Substitutions in a minibinder against a bacterial response regulator receiver domain protein

The target is a bacterial response regulator receiver domain protein.

Target sequence: MPESILNNKHILIVDDEPDVLDALEEQLEGFEGLLIDRALDYERAQQLLHSWTYDLVILDIMGVRGFELLDTAVHMGFPAVMLTAQAFNREALQKSIELGARAYLPKEKLSQIVPFLEDVLTLSHQAGWKRLFERLGGVFASSFGKGWEKDRKQFWQDVQEGRYEPSPTILKR

Starting binder sequence: HNLTKEERFEKAFDKMLADFKELLKEFGVYEKLEEKINELRENPDLEAGYKFLHELNEVAKNNSELTKKEREIRDQFLDDIF

Predicted structure:
Amino acid sequence: MPESILNNKHILIVDDEPDVLDALEEQLEGFEGLLIDRALDYERAQQLLHSWTYDLVILDIMGVRGFELLDTAVHMGFPAVMLTAQAFNREALQKSIELGARAYLPKEKLSQIVPFLEDVLTLSHQAGWKRLFERLGGVFASSFGKGWEKDRKQFWQDVQEGRYEPSPTILKR
Amino acid sequence: HNLTKEERFEKAFDKMLADFKELLKEFGVYEKLEEKINELRENPDLEAGYKFLHELNEVAKNNSELTKKEREIRDQFLDDIF
């Protein structure tokens, strides 16, 4: 197999639905040396975040207090990807970006998650969000409704053009 | 035997350190970490334990078999301090 940026990485996946965790593990099957830890709830996720070093963390928002886990992951220096269904809306996207997430994905994209993870591991924070909007801009428009960007227009333009930079303290590697 | 939360932590912490000592000896890296393990045995502390686990991850980063066994010990410890 060709070398992949995911080889030998340690990933934490957090969701209160075991079927979602099973599906994520299936998508990540076959990468050499890839290690996946899983948590079904907030408490186990916090234990793992405090006792291990992760190259990526994949977080649902609902059912596991995902924004609190995002805050922990960012503080620990772990790149965090939000993967959600029930909290897939404009406000959650904005909050995820402001809290320092590296990506924000609907669970409908779970079967296509690997390219997004590779982008998180290879691109800068700003370039990563620009690429994500290139890939998912149509999905955001379809799911959030026409005109969803009108409030805070400059913010959304900056994100889409790769100019948004969250607080340096939160994003320090 | 009915153990308090504090007694369960201390027992789990001692077991974790003993398991890591044996594992690290098996892989020939115990000497690097012996002093830290001894310090932790004398003053058990959850935050210090987390820092030790982070350090172990760095020691094992290029050895997948060692890493898998470290994760097993970690998971047992986390289960035990429930």

All structures and binding outcomes described here are computed predictions, not experimental measurements.

(1) The model suggests that N57Q leaves affinity for the target far higher than before. In helix 3 of the binder, N57 rests against target W52 alone. Q57 keeps that contact, extends to target H10 and T53, and hydrogen bonds with H10 and the T53 backbone. The extra methylene probably brings the amide within reach of these partners. Binder H54 also gains contact with target S51, and this variant becomes the parent sequence.

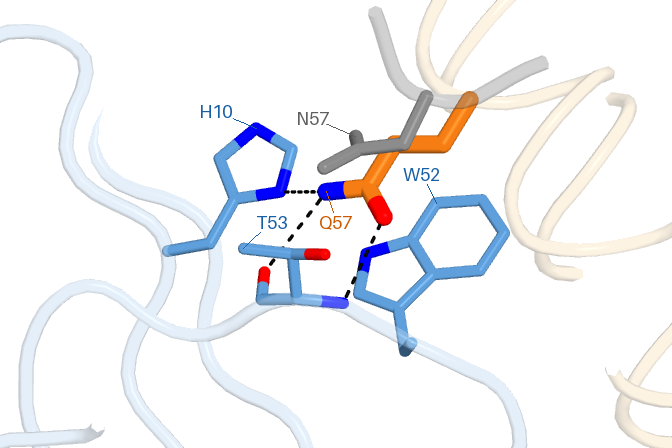
Binder substitution N57Q, with the old side chain in gray, the new one in orange, and target H10, W52 and T53 in blue. These views use one predicted model apiece and draw its polar contacts as dashes; the discussion ignores those that don't recur across predictions.

(2) In comparison to the parent sequence, the binder carrying H54V shows a large loss of predicted affinity. H54, in helix 3, lies against target S51 and W52 and hydrogen bonds with target T53 and the H50 backbone. A valine side chain cannot form such bonds, which may contribute in this background, but the variant has no reliable modelled placement to confirm it. H54 is retained.

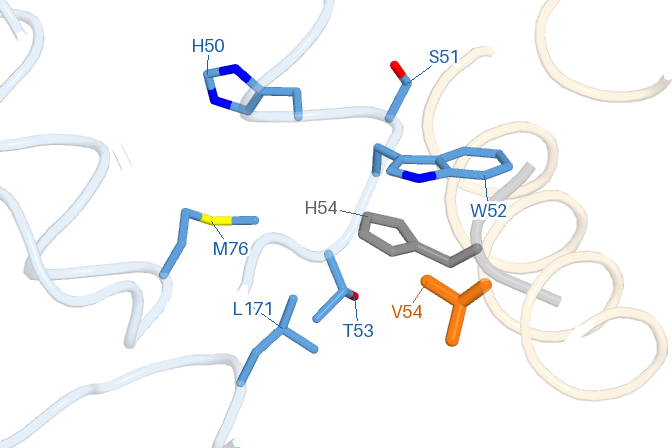
H54V overlaid on the parent pose, with target H50, S51, W52 and T53.

(3) Per the model, binding after Y50L moves downward relative to the parent sequence. Y50, in helix 3, spans target H50 and S51, whereas leucine reaches only S51. Binder F82 also shifts from target E43 to Q47. A flat aromatic ring appears to cover this end of the target helix better than a smaller, branched side chain, and Y50 is kept.

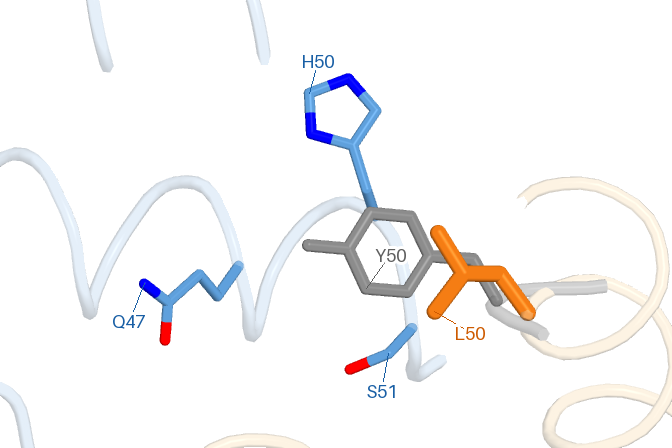
Y50L beside target Q47, H50 and S51.

(4) The binder with Y50W is predicted to be a weaker hit than the parent sequence. Tryptophan meets target H50 and S51 just as tyrosine does, so the contacts do not explain the decline. The larger indole may fit the site less comfortably. The parent sequence is unchanged.

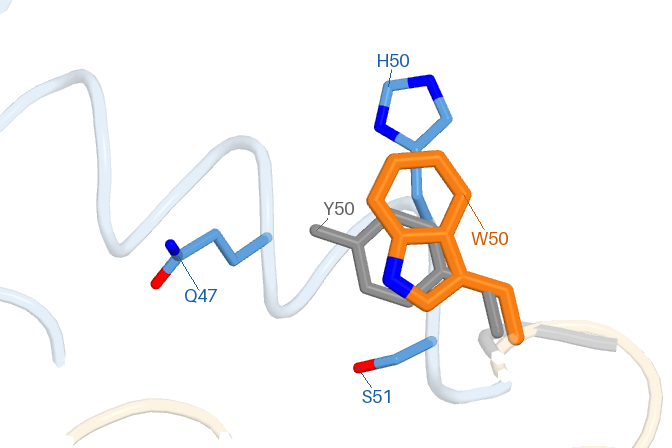
Y50W beside target Q47, H50 and S51.

(5) The model suggests that Q57V and R74H together leave affinity far lower than before. In the parent sequence, Q57 hydrogen bonds with target H10 and T53, while R74, in helix 4, forms a salt bridge with target D37 and lies along L48 and W52. Valine lacks the amide, and histidine is shorter than arginine and mostly neutral. No dependable complex is obtained, and the loss cannot be apportioned between the substitutions. Neither is kept.

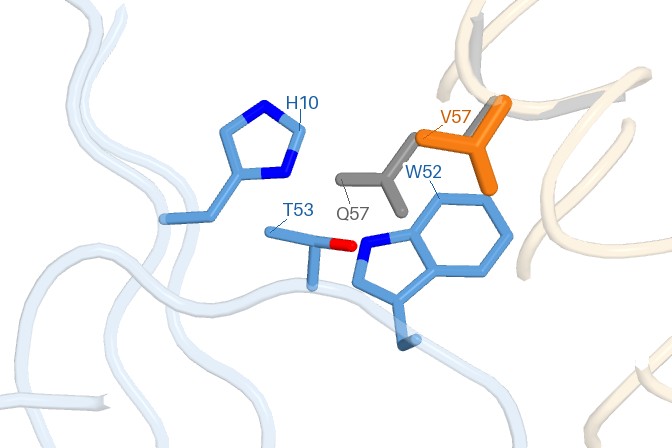
Q57V overlaid on the parent pose, with target H10, W52 and T53.

(6) Compared with the parent sequence, the binder carrying L53N shows a large drop in computed affinity. L53, in helix 3, sits against target S51, and with asparagine the model cannot settle on a binding arrangement. A polar residue of low helix propensity may disturb both this contact and the helix that presents it. L53 stays.

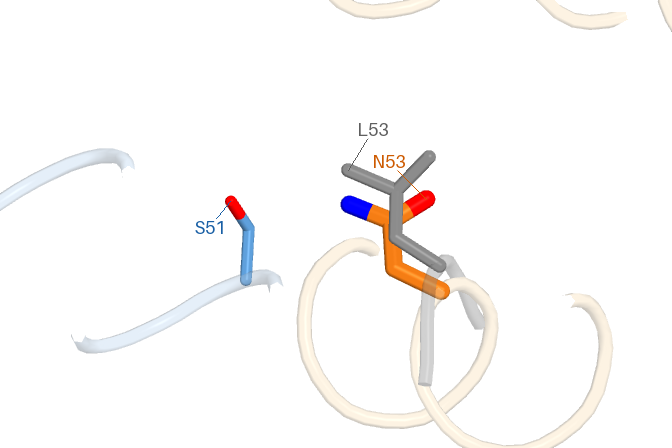
L53N overlaid on the parent pose, with target S51.

(7) Per the model, binding after I81T moves upward relative to the parent sequence. I81, at the end of helix 4, only grazes target Q47, and threonine makes no persistent contact with the target. The neighboring binder residue F82 moves from target E43 to Q47, but the same shift accompanies the unfavorable Y50L, so the contacts offer no clear explanation. I81T is carried forward.

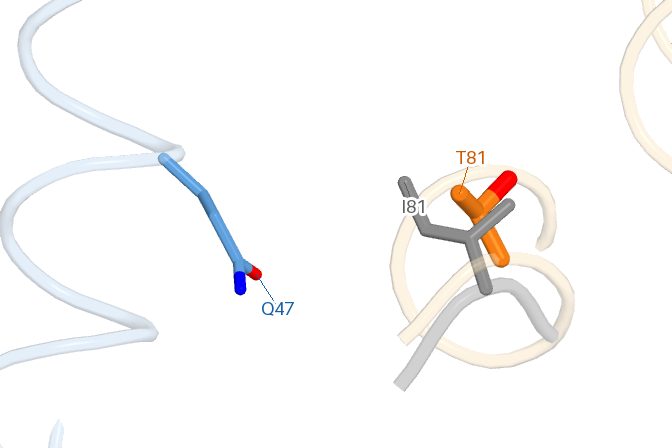
I81T beside target Q47.

(8) The binder with R71M and L78I is expected to be a weaker hit than the parent sequence. Both positions lie in helix 4. Methionine preserves the packing of R71 against target L35 and W52 but gives up its salt bridge with D37 and its hydrogen bond to the I36 backbone. L78 covers target R44, Q47 and L48, whereas isoleucine reaches only Q47. Binder D75 gains a salt bridge with target R44 but also approaches the like-charged D37. Either substitution could account for the decline, and both are discarded.

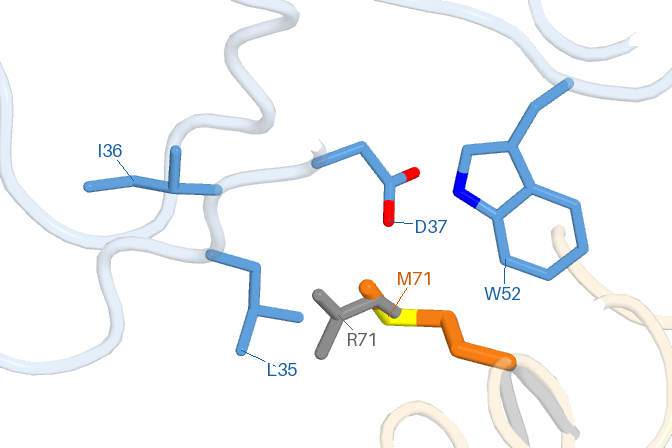
R71M beside target L35, I36, D37 and W52.

(9) The model suggests that Q57F leaves affinity much lower than before. Phenylalanine cannot reproduce the hydrogen bonds from glutamine to target H10 and the T53 backbone, and its ring may crowd target W52. This remains an inference, because the position of the variant on the target is uncertain. Q57 is retained.

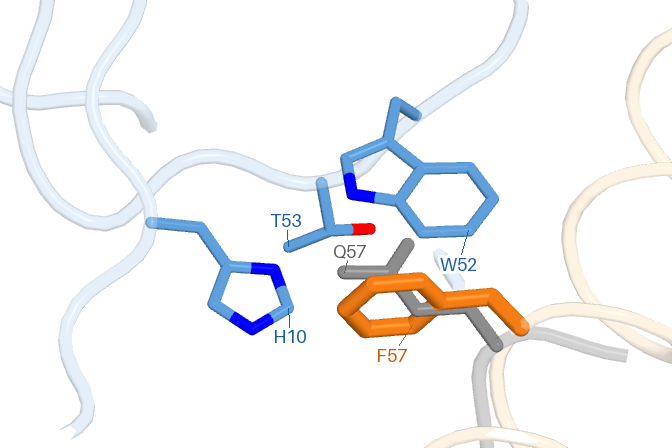
Q57F overlaid on the parent pose, with target H10, W52 and T53.

(10) In comparison to the parent sequence, the binder carrying R74I shows a steep loss of predicted affinity. Arginine offers a positive charge to target D37 and a long aliphatic stem to target L48 and W52. Isoleucine has neither the charge nor the reach, and no well-defined complex emerges. Hydrophobic character alone seems insufficient here, and R74 stays.

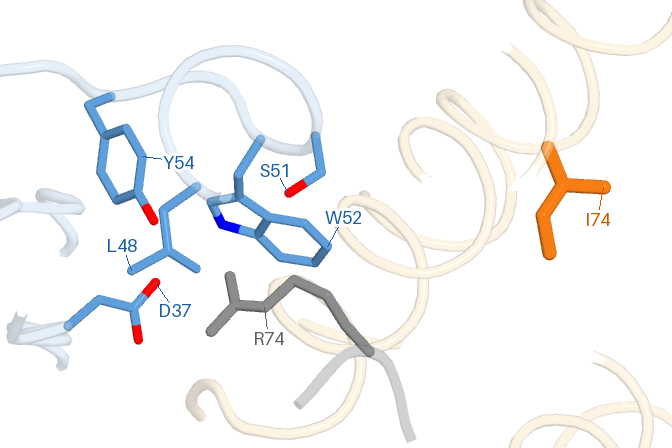
R74I overlaid on the parent pose, with target D37, L48, S51, W52 and Y54.

(11) Per the model, binding after D75W moves sharply downward relative to the parent sequence. D75, in helix 4, only brushes target L48, while tryptophan presses against both L48 and D37. Elsewhere, binder Q57 loses its hydrogen bond to target H10, and binder T67 and K68 lose contact with target L35. The added bulk plausibly displaces the binder at the expense of existing interactions. D75 is kept.

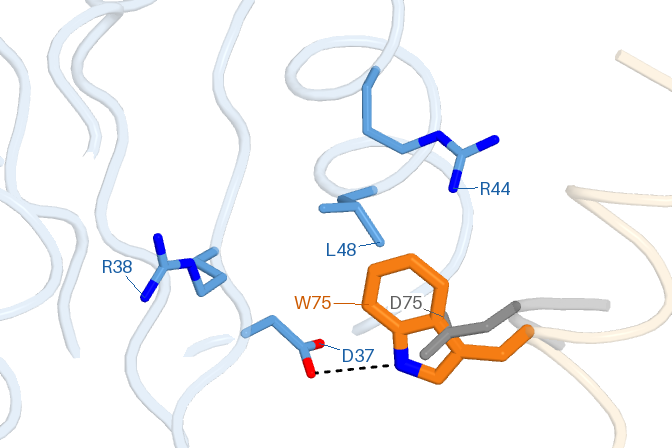
D75W beside target D37, R38, R44 and L48.

(12) The binder with T67Q is modelled as a weaker hit than the parent sequence. Threonine and glutamine at this helix 4 position both touch target L35, so the contacts leave the difference unexplained. The substitution is not adopted.

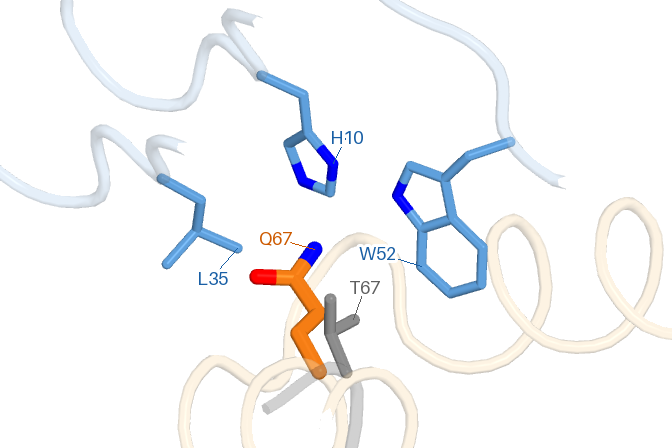
T67Q beside target H10, L35 and W52.

(13) The model suggests that H54V and E70V together leave affinity higher than before. V54 stays against target S51 and W52 but lacks the hydrogen bonds from histidine to target T53 and the H50 backbone. In helix 4, V70 packs against target W52, which E70 scarcely reaches, while binder T67 loses contact with target L35. Since H54V alone is strongly unfavorable in variant 2, the valines may cooperate as a nonpolar patch around W52. However, E70V is not tested alone, and the background now also includes I81T. Both substitutions enter the parent sequence.

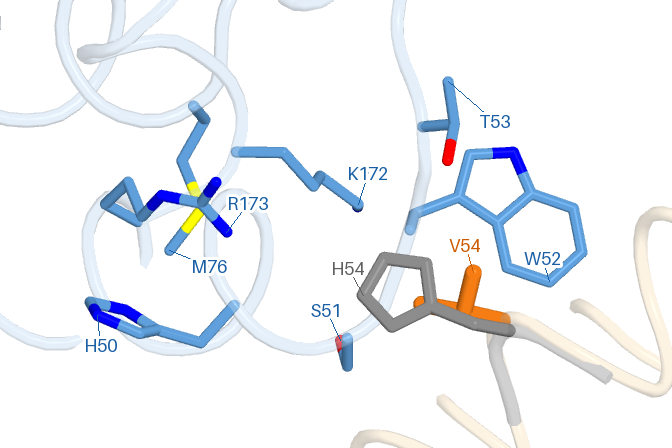
H54V beside target H50, S51, W52 and T53.

(14) Compared with the parent sequence, the binder carrying V54F and R71F shows a loss of computed affinity. F54 adds target H50 to the contacts made by valine. F71 lies against target D37 and W52, without the D37 salt bridge, I36 backbone hydrogen bond or L35 contact of arginine. Binder T67 gains target L35 and W52, but binder Q57 and R74 lose packing against target H10 and W52, respectively, and binder D75 nears the like-charged D37. Loss of the R71 polar interactions would also fit variant 8, although neither variant isolates it. V54 and R71 are retained.

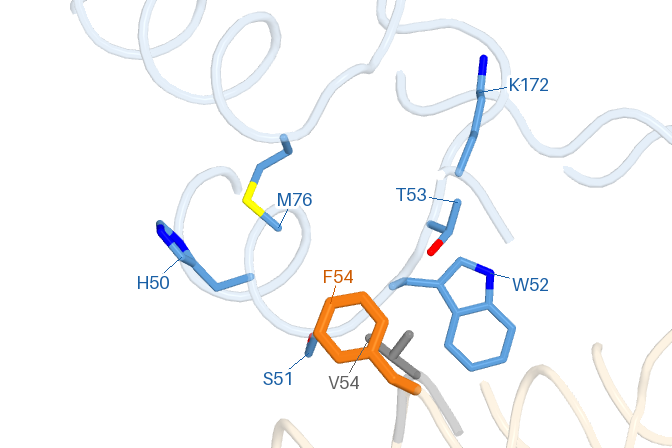
V54F beside target H50, S51, W52 and T53.

(15) Per the model, binding after Y50F and F82Y moves neither appreciably up nor down relative to the parent sequence. F50 keeps the contacts with target H50 and S51 and adds Q47. At the binder's C terminus, Y82 meets target Q47 as phenylalanine does. Unless their effects cancel, neither hydroxyl appears to matter much. The parent sequence is unchanged.

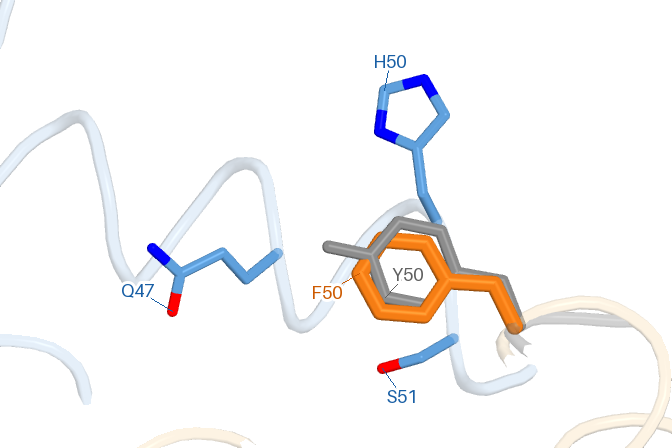
Y50F beside target Q47, H50 and S51.

(16) The binder with L53F is predicted to be a hit comparable to the parent sequence. Like leucine, phenylalanine rests on target S51. Binder T67 regains target L35, while binder D75 moves close to the negatively charged target D37. Taken with L53N, this suggests that position 53 depends more on nonpolar character than on exact shape. L53 is kept.

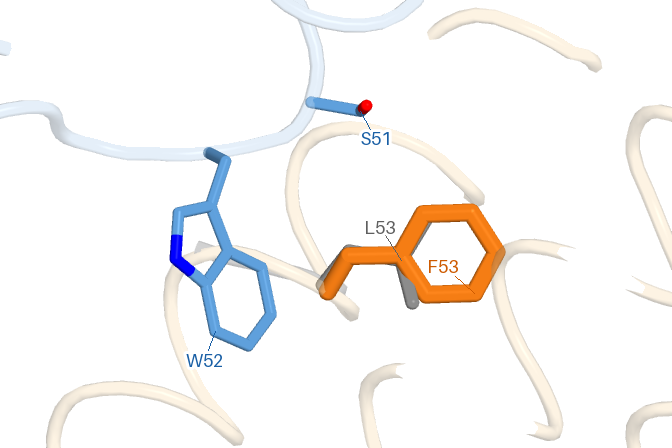
L53F beside target S51 and W52.

The best design is variant 13, which carries H54V, N57Q, E70V and I81T and is predicted to bind far better than the starting binder, with a confidently modelled interface.

Final binder sequence: HNLTKEERFEKAFDKMLADFKELLKEFGVYEKLEEKINELRENPDLEAGYKFLVELQEVAKNNSELTKKVREIRDQFLDDTF

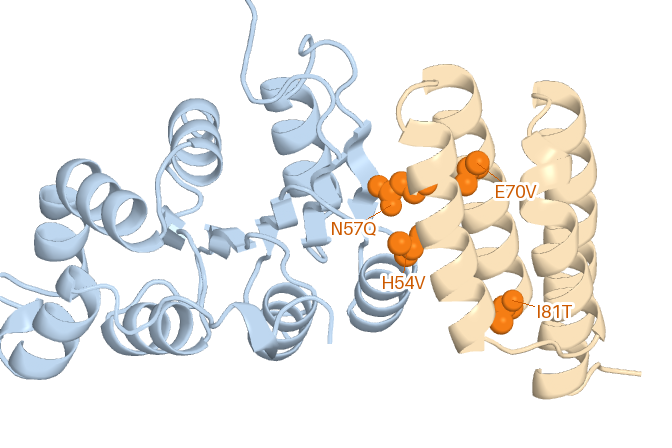
The final complex, with the target in pale blue, the binder in pale orange, and side chains that differ from the start as orange spheres.

The predictions favor a binder that surrounds target W52 with side chains from helices 3 and 4 and anchors this patch with polar interactions. Glutamine is preferred at binder position 57, where it reaches target H10 and the T53 backbone. Arginine is favored at 71 and 74, pairing with target D37 while packing against W52, with the more direct evidence at 74. Valines at 54 and 70 are favored as a pair. Toward the target helix, the binder does best with tyrosine or probably phenylalanine at 50 and a nonpolar residue at 53. Binder L78 and F82 add packing there, and D79 pairs with target R44, although none is varied alone. Threonine is preferred over glutamine at 67 and over isoleucine at 81, for reasons the contacts do not reveal.

The predictions disfavor nonpolar replacements for Q57 or either arginine, asparagine at 53, leucine or tryptophan at 50, valine at 54 on its own, and tryptophan at 75, where added packing comes with the loss of contacts elsewhere.